The target is the N-terminal domain of Lon protease from Desulforamulus reducens.

Target sequence: LPLLPLRGILVFPYMVIHLDVGREKSIQAIEEAMVQDRMIFLATQREAQTDEPTVDDIYNIGTVAEVKQLLKLPGGTIRVLVEGIARAKIEKYEHQDPYFRVEVQQYSEEFEKGAEVEALMRSLVYQFEQYVKLSKRIPPETVVSVVNLEEPGRLADIIASHLALKIEDKQNVLESVEIVDRLEKLCGIVAKEL

Starting nanobody, numbered sequentially: QVQLQESGGGLVQAGGSLRLSCAASGTISDAFYVGWYRQAPGKERELVASIFTDVLTFYADSVKGRFTISRDNAKNTVYLQMNSLKPEDTAVYYCAVRVLDSGRHRSIYRYWGQGTQVTVSS

Structure prediction before any mutation:
């Protein structure tokens, strides 16, 4: 997959977001994705200010995404609408020039829903409700949309995408590939933020 | 580090009651999650009851209306009141707490007790 390193932004599965892309390697990665199947790999940089990241400057776990729309802006910048699909790990860099290209392994999210998962899901929804009440930037109807989610991984990732967390905390959640661990981590992080 | 020790288990006749206690060696006021789990022979450990923060309780369907979880942060103790006990409640009962590390990496620490045997005779 073509790789788009992200500066100060992390994209979870199910997240739909616009990205403004100005770096030449990143523009070439997106153009290559558009020629093929519109699939791209999104991985956050360890430091947002790094203009020319190397392999060591990019997290190994990121999100497979689809480029939904592309708009060329004045000045050579492009604006893309992306939708996160699945978390994946970089297995190797196929090349780094003229753009980053990576081989990735997607994680499976199979689980058996039991009492502990149900308890953690309820706890996370409760914590998110408190968070929304304190934050004026999140529409209250967002709570209604997440309370009906029955898939624990989807619930976790959608809630995480709405939180104003440090990038390191978001990356820790993304790297929590086991459902119970992800729910636990979110519950603990949100509890501490309140 | 938090060390947990359960007590209050034992042999009881069906329909009886027991109160389990879980004493912690350190403060549990920072624990965002406290819970009681049980494991019968040959079965997987299952969640029985939990408290998220000091507010939201959860009970497994098999124990709703019969069991009550509580916590006393001042005494660093978690309780499980078990009423209307049935033979199928026979198991080793474990308490657990989860704490978010206050350090840079935000790890979840899970602490488990040693377990206490509850045996319900018919």
């Amino acid at each position: 997959l073509p790789l788009l390193p992200l500066r100060g932004i992390l994209v979870f599965p199910y997240m739909v977001i616009h990205l403004d892309v100005g770096r030449e390697k990143s523009i070439q990665a997106i153009e290559e994705a558009m020629v093929q199947d519109r699939m791209i790999f999104l991985a956050t940089q360890r430091e947002a200010q790094t203009d020319e990241p190397t392999v060591d400057d990019i997290y190994n776990i990121g999100t497979v995404a689809e480029v939904k729309q592309l708009l060329k802006l004045p000045g050579g910048t492009i604006r893309v609408l992306v939708e996160g699909i699945a978390r994946a790990k970089i297995e190797k860099y196929e090349h780094q020039d003229p753009y980053f290209r990576v081989e990735v392994q997607q994680y499976s999210e199979e689980f058996e829903k039991g009492a502990e998962v149900e308890a953690l899901m309820r706890s996370l929804v409760y914590q998110f409700e408190q968070y929304v009440k304190l934050s004026k930037r999140i529409p209250p109807e967002t709570v209604v949309s997440v309370v009906n989610l029955e898939e624990p991984g989807r619930l976790a990732d959608i809630i995480a995408s709405h939180l104003a967390l440090k990038i390191e905390d978001k990356q820790n959640v993304l790297e929590s590939v086991e459902i119970v661990d992800r729910l636990e981590k979110l519950c603990g992080i949100v509890a501490k933020e309140l | 580090q938090v060390q947990l020790q359960e007590s209050g288990g034992g042999l009881v006749q069906a329909g009886g009651s027991l109160r389990l206690s879980c004493a912690a060696s350190g403060t549990i006021s920072d624990a965002f999650y406290v819970g009681w789990y049980r494991q019968a022979p040959g079965k997987e450990r299952e969640l029985v009851a939990s408290i998220f923060t000091d507010v939201l309780t959860f009970y497994a369907d098999s124990v709703k209306g019969r069991f009550t979880i509580s916590r006393d942060n001042a005494k660093n103790t978690v309780y499980l009141q078990m009423n209307s006990l049935k033979p199928e409640d026979t198991a080793v009962y474990y308490c657990a707490v989860r704490v978010l590390d206050s350090g840079r990496h935000r790890s979840i620490y899970r602490y488990w007790g040693q377990g206490t045997q509850v045996t319900v005779s018919s």

All structures and binding outcomes here are computer predictions, not measurements.

Which way does predicted binding move with the binder edits phenylalanine 32 to serine and arginine 106 to methionine?

Result: Downward, so the starting design remains the running best. In that design, Phe32 in the CDR1 loop rests against target Cys187 and Gly188, while Arg106 in CDR3 forms salt bridges with target Asp169 and Glu193. The variant cannot be placed reliably. Losing either the ring or the positive charge could be responsible.

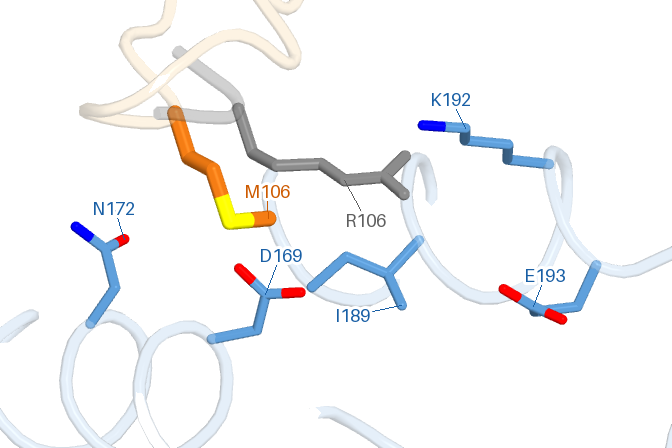
Binder arginine 106 to methionine near target Asp169 and Glu193, with the old side chain gray, the new one orange and target residues blue. Throughout, dashed lines are the polar contacts of just the one model drawn; the text goes by what most predictions agree on, which may be fewer bonds.

With phenylalanine 58 to isoleucine and arginine 110 to lysine, is the design predicted to bind worse than the running best?

Result: Yes, and both edits are dropped. Phe58 in CDR2 covers target Ala115, Glu118 and Ala119, and Arg110 in CDR3 pairs with target Glu184. Lysine keeps the charge, whereas isoleucine gives up a broad, flat ring, but the variant's position is too uncertain to show which matters.

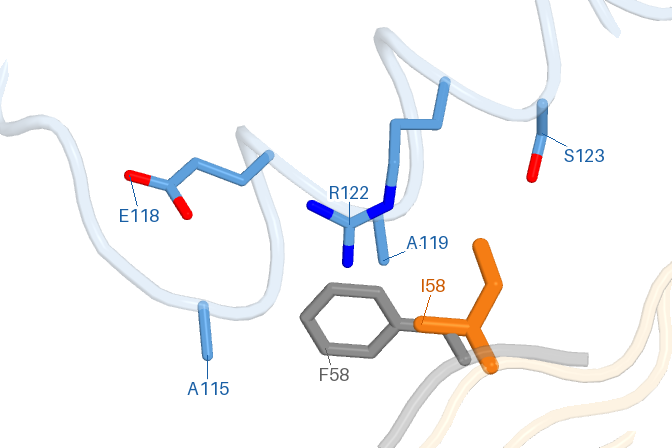
Phenylalanine 58 to isoleucine, with target Ala115, Glu118 and Ala119.

Following isoleucine 108 to valine and arginine 110 to serine, how does the binder compare with the running best?

Result: It is predicted to bind comparably, and neither edit is kept. In CDR3, Ile108 touches target Lys185, and the smaller valine also meets target Glu184. Serine only grazes Glu184, giving up the salt bridge. That bridge may be dispensable here, or valine may offset its loss.

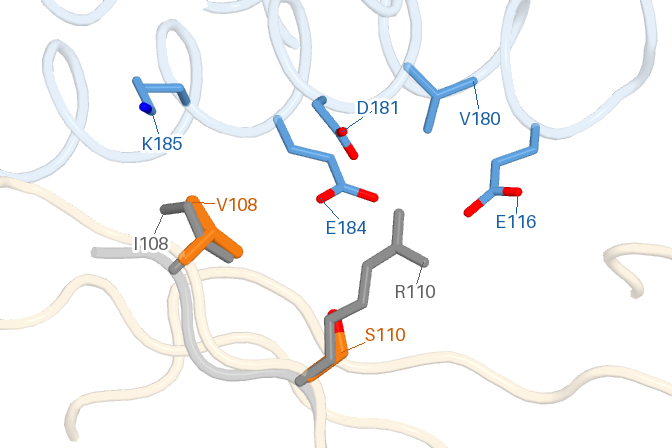
Isoleucine 108 to valine and arginine 110 to serine, near target Glu184 and Lys185.

In which direction do serine 102 to proline and isoleucine 108 to valine shift predicted binding?

Result: Sharply upward, making this the running best. Val108 again meets target Glu184 and Lys185. Pro102 brushes target Lys192, where serine had no lasting contact. Binder Arg106 gains contact with target Ile189, while binder His105 loses a backbone hydrogen bond to target Asn172. These modest changes hardly explain the gain. Proline restricts the backbone and may steady CDR3, though it is never tested alone.

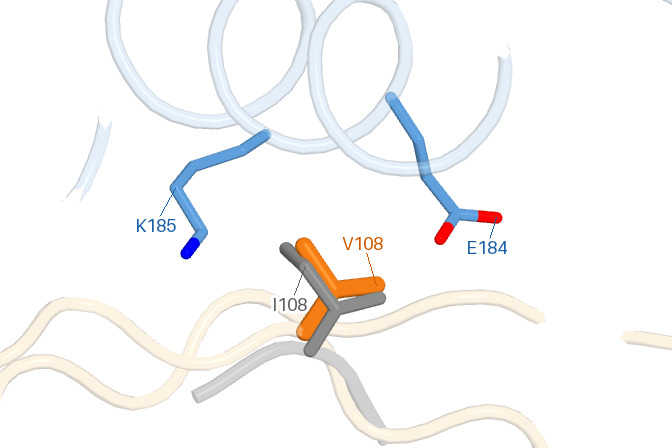
Isoleucine 108 to valine, with target Glu184 and Lys185.

Is a design with leucine 56 to phenylalanine and arginine 98 to leucine expected to bind worse than the running best?

Result: No, it is predicted to bind better, and both edits carry forward. In CDR2, Leu56 lies against target Ser123 and Tyr126, and the larger ring also reaches target Arg122. In CDR3, Leu98 still touches target Glu184 but gives up arginine's salt bridges to it and to Glu116. Binder Arg110 now pairs with Glu116 instead of target Asp181, perhaps compensating. Binder Thr53 also gains contact with target Ala191, and the His105 hydrogen bond returns.

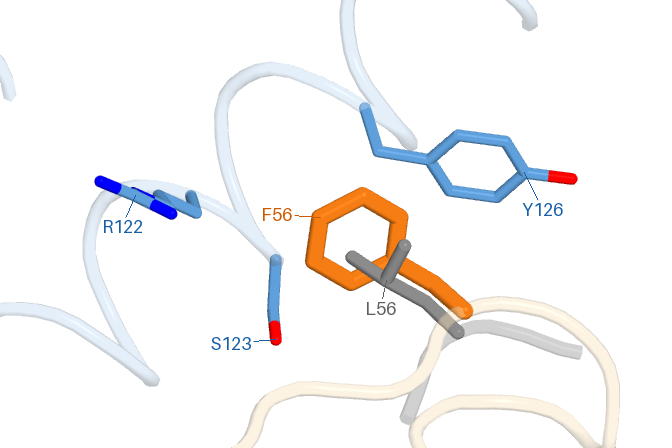
Leucine 56 to phenylalanine, with target Arg122, Ser123 and Tyr126.

After threonine 53 to leucine and leucine 98 to glutamine, how does binding compare with the running best?

Result: It is predicted to be much weaker, so the edits are discarded. No dependable bound arrangement emerges. Leucine may be too bulky where Thr53 in CDR2 meets target Ala191, or polar glutamine may replace the Leu98 contact with target Glu184 poorly.

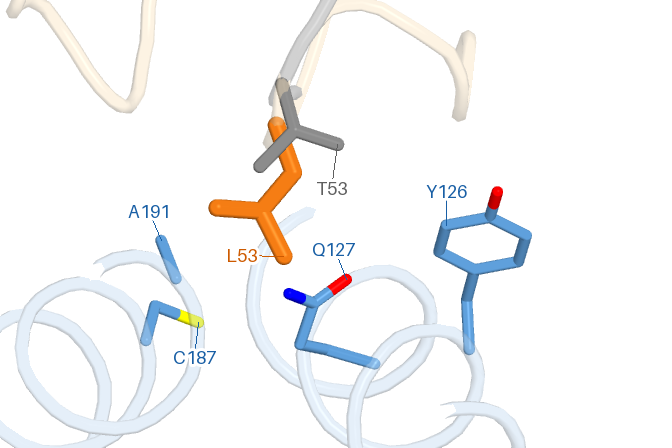
Threonine 53 to leucine, laid onto the earlier design's pose near target Ala191.

Which way does computed binding go with tyrosine 33 to phenylalanine and leucine 100 to isoleucine?

Result: Steeply downward, and the running best stands. Either ring at CDR1 position 33 touches target Leu120. In CDR3, Ile100 keeps leucine's contacts with target Gly188 and Lys192 and adds Ile189, while binder Phe52 loses target Ala191. The contacts do not explain so large a drop. The missing hydroxyl or isoleucine's branching near the backbone might affect loop shape.

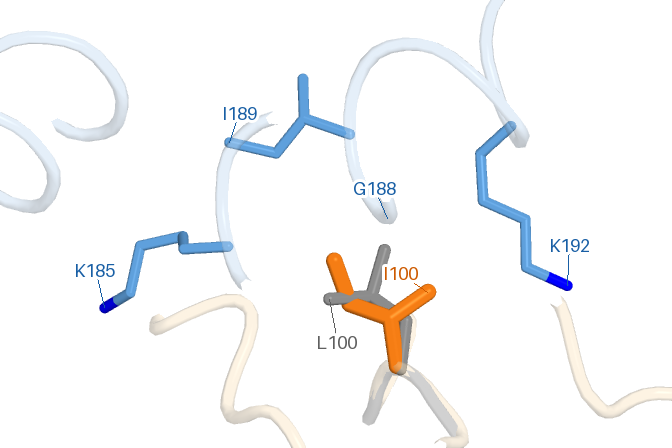
Leucine 100 to isoleucine, with target Gly188, Ile189 and Lys192.

Do serine 50 to threonine and phenylalanine 52 to valine leave the binder worse than the running best?

Result: Yes, predicted binding is far worse, and neither is retained. Both sit in CDR2, where either residue at 50 only skims target Ala119. Phe52 spans two helical stretches of the target, touching Ser123, Tyr126 and Gln127 on one and Cys187 and Ala191 on the other. Valine reaches just Ala119 and Ser123. Binder Thr53 leaves Ala191 for Gln127 and a hydrogen bond to Ser123. Losing the ring's span is the likelier cause.

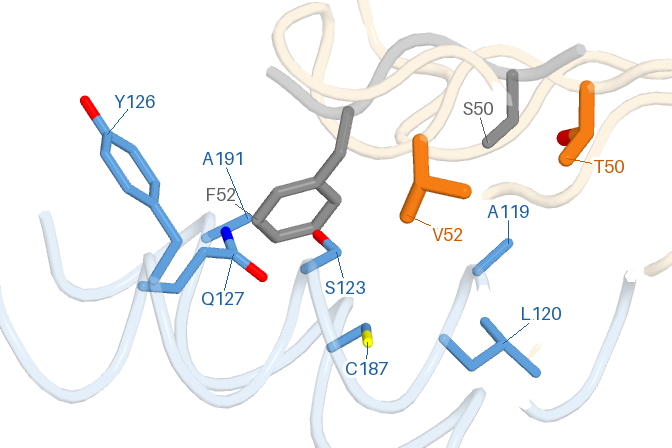
Phenylalanine 52 to valine and serine 50 to threonine, near target Ala119, Ser123 and Cys187.

How does a design with phenylalanine 56 to tryptophan and phenylalanine 58 to isoleucine compare with the running best?

Result: It is expected to bind much worse and is set aside. The original rings line the target helix from Ala115 to Tyr126, both touching Arg122. The variant finds no convincing placement. Tryptophan may be too large, but this is also the second setback involving isoleucine at 58.

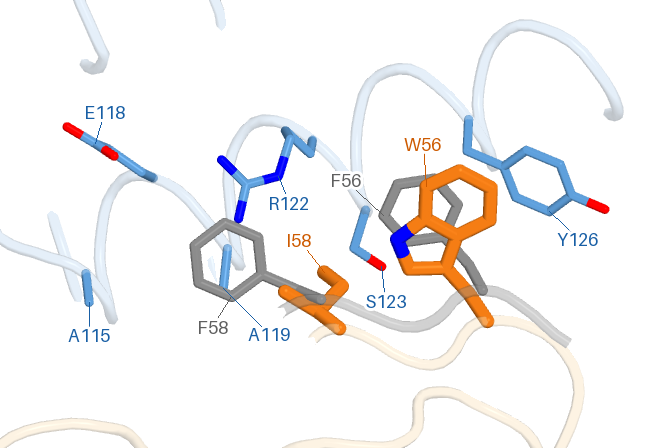
Phenylalanine 58 to isoleucine and phenylalanine 56 to tryptophan, along target Ala115, Arg122 and Tyr126.

In which direction does predicted binding change with arginine 106 to glutamate and arginine 110 to asparagine?

Result: Strongly downward, so both arginines stay. Arg106 pairs with target Asp169 and Glu193, despite nearby Lys192, and Arg110 with target Glu116 and Glu184. The variant's binding position is unresolved. Glutamate would face acidic residues and probably be repelled, while asparagine cannot form salt bridges.

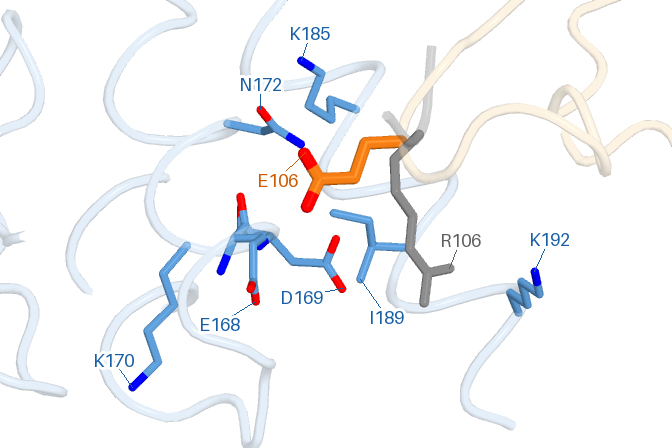
Arginine 106 to glutamate, laid onto the earlier design's pose near target Asp169 and Lys192.

Is binding worse than the running best after phenylalanine 52 to tyrosine and leucine 100 to glutamate?

Result: Yes, it is predicted to be much worse, and the edits are dropped. No trustworthy complex is obtained. Tyrosine's hydroxyl may not fit where Phe52 sits between target Tyr126 and Cys187. Glutamate puts a charge where Leu100 covers target Gly188, which could be costly even with target Lys192 nearby.

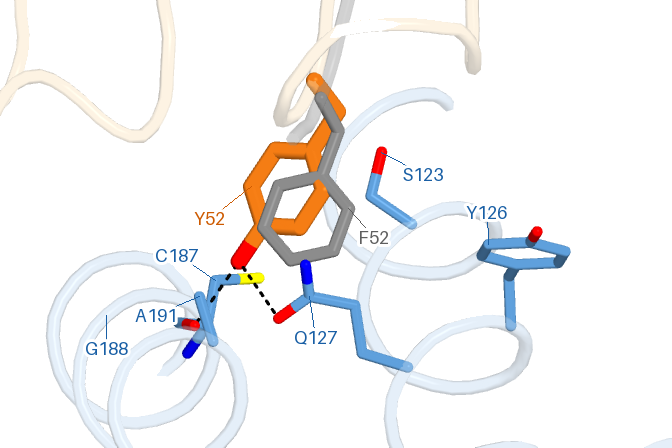
Phenylalanine 52 to tyrosine, with target Ser123, Tyr126 and Cys187.

Following phenylalanine 32 to tyrosine and aspartate 101 to serine, how does the design compare with the running best?

Result: It is predicted to bind better and becomes the running best. Tyr32 keeps the ring contacts with target Cys187 and Gly188, adds Ala191, and hydrogen bonds to the backbone of target Glu184. Neither residue at CDR3 position 101 holds a steady contact, and binder His105 again loses its hydrogen bond. Tyrosine's new bond plausibly helps, although removing a negative charge near this partly acidic surface could also contribute.

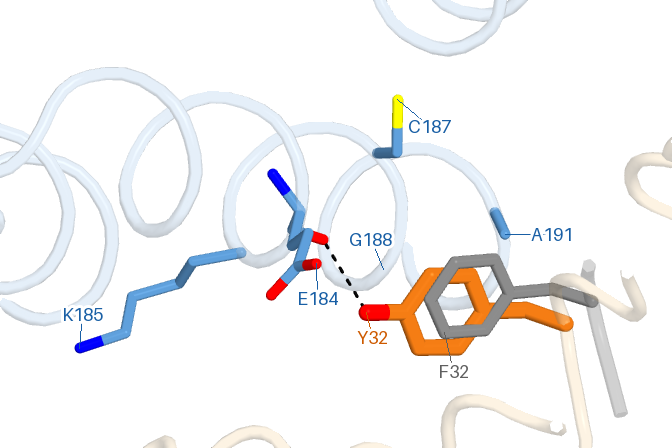
Phenylalanine 32 to tyrosine, with target Glu184, Cys187, Gly188 and Ala191.

Which way do aspartate 30 to glutamate and tyrosine 32 to arginine move computed binding?

Result: Far downward, and neither carries forward. The variant cannot be positioned with any certainty. Asp30 in CDR1 has no stable target contact, so suspicion falls on position 32, where a flexible, charged chain replaces the ring over target Cys187, Gly188 and Ala191.

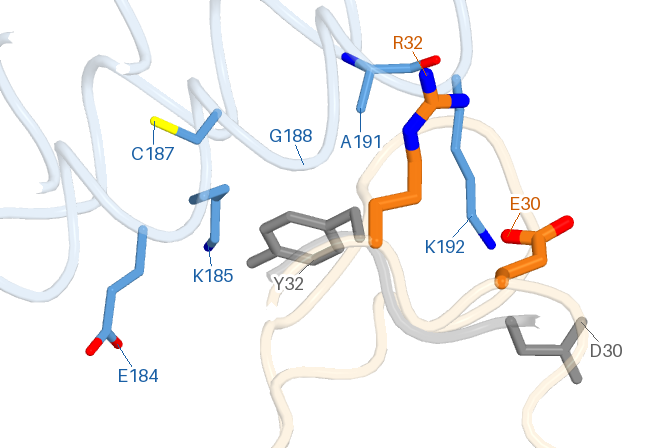
Tyrosine 32 to arginine and aspartate 30 to glutamate, laid onto the earlier design's pose near target Cys187 and Gly188.

With phenylalanine 58 to alanine and arginine 106 to phenylalanine, is the binder worse than the running best?

Result: Yes, by a wide predicted margin, so it is not kept. Ala58 touches only target Ala119, losing Ala115, Glu118 and Arg122. Phe106 keeps a backbone hydrogen bond to target Lys185 and rests against Asp169 and Ile189, but the salt bridges to target Asp169 and Glu193 disappear. Both losses probably hurt.

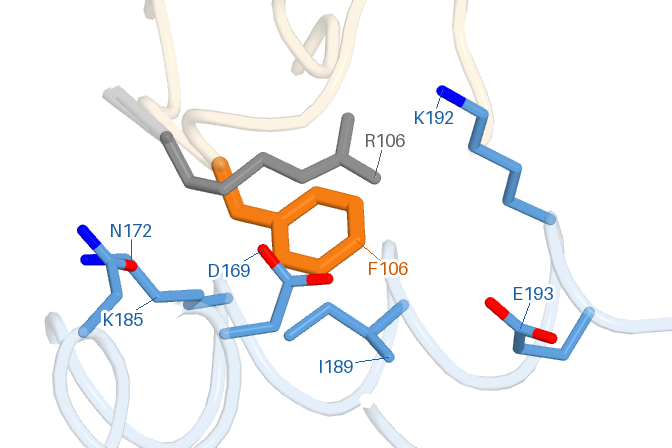
Arginine 106 to phenylalanine, with target Asp169, Lys185, Ile189 and Glu193.

After aspartate 30 to histidine and leucine 98 to proline, how does the design fare against the running best?

Result: It is expected to bind far worse, and the edits are discarded. Its placement is unreliable. Asp30 has no steady contact to lose, whereas proline removes the leucine touching target Glu184 and may distort the base of CDR3.

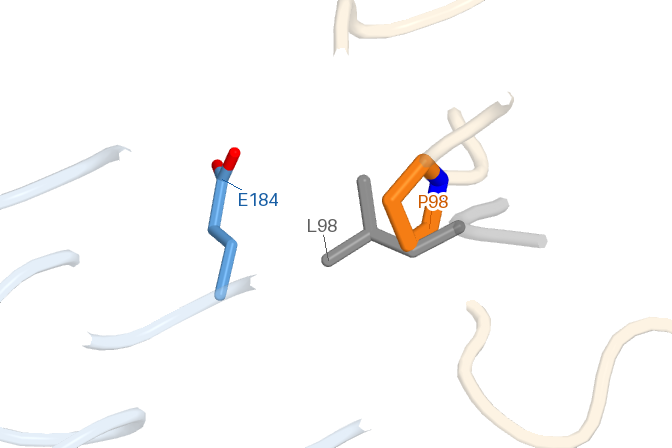
Leucine 98 to proline, laid onto the earlier design's pose beside target Glu184.

In which direction does modelled binding go with phenylalanine 52 to leucine and leucine 100 to glycine?

Result: Sharply downward, leaving the running best unchanged. No clear binding arrangement appears. Leucine is hydrophobic but may not span from target Tyr126 to Ala191 as the ring does. Glycine removes the side chain covering target Gly188, Ile189 and Lys192, and may loosen CDR3.

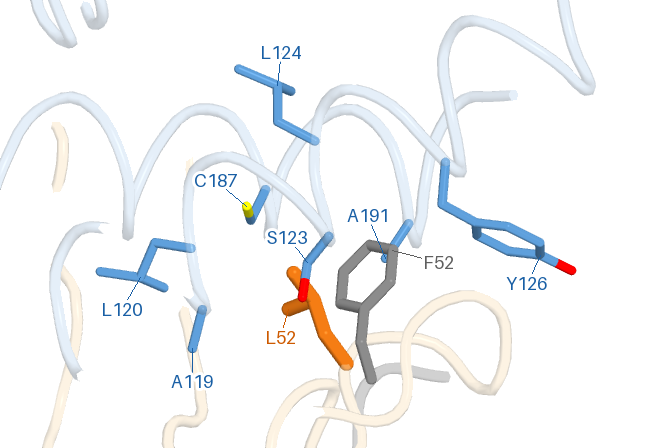
Phenylalanine 52 to leucine, laid onto the earlier design's pose among target Ser123, Tyr126 and Ala191.

Do phenylalanine 56 to tyrosine and arginine 104 to lysine make binding worse than the running best?

Result: No, predicted binding is about equivalent, and the running best stays. Tyr56 keeps the contacts with target Arg122, Ser123 and Tyr126, suggesting room for a hydroxyl. In CDR3, Lys104 retains the backbone hydrogen bond to target Asn172 and touches target Glu168, though without arginine's salt bridge.

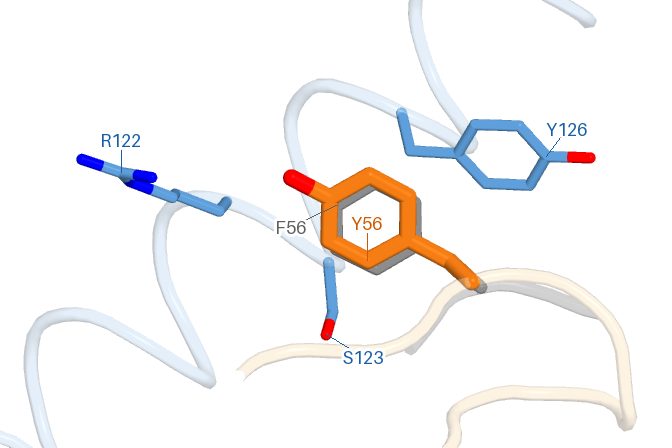
Phenylalanine 56 to tyrosine, with target Arg122, Ser123 and Tyr126.

The best design overall carries Tyr32, Phe56, Leu98, Ser101, Pro102 and Val108. It has a confidently modelled interface and is predicted to bind far better than the start.

Final sequence: QVQLQESGGGLVQAGGSLRLSCAASGTISDAYYVGWYRQAPGKERELVASIFTDVFTFYADSVKGRFTISRDNAKNTVYLQMNSLKPEDTAVYYCAVLVLSPGRHRSVYRYWGQGTQVTVSS

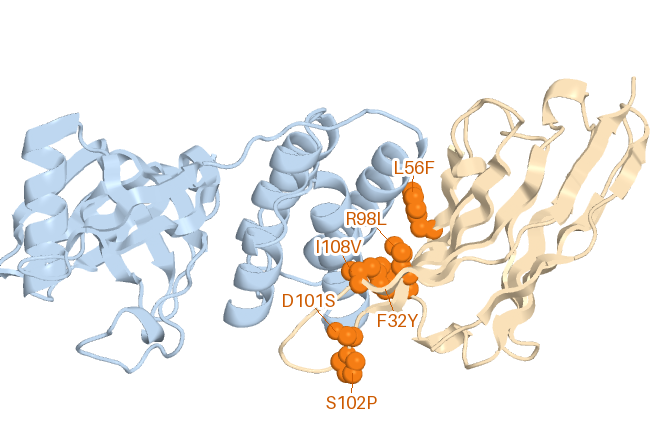
The final complex, with the target pale blue, the binder pale orange and side chains that differ from the start as orange spheres.

Because the edits come in pairs, preferences at single positions are inferences. The predictions favor binder rings against the target's helices: tyrosine at 32 over Cys187 and Gly188, phenylalanine at 52 between Tyr126 and Cys187, phenylalanine or tyrosine at 56 beside Arg122, and phenylalanine at 58 over Ala115 and Ala119. Tyr33 against target Leu120 and Thr53 against target Ala191 are best left in place.

In CDR3, they favor leucine at 98 and 100, Pro102 together with Val108, and arginine at 106 facing target Asp169 and Glu193. Arg110 pairs with target Glu116 and Glu184, though its necessity is less clear, and position 104 appears to accept arginine or lysine. The predictions argue against shrinking the rings, placing proline at 98 or glutamate at 100, and removing the positive charge at 106.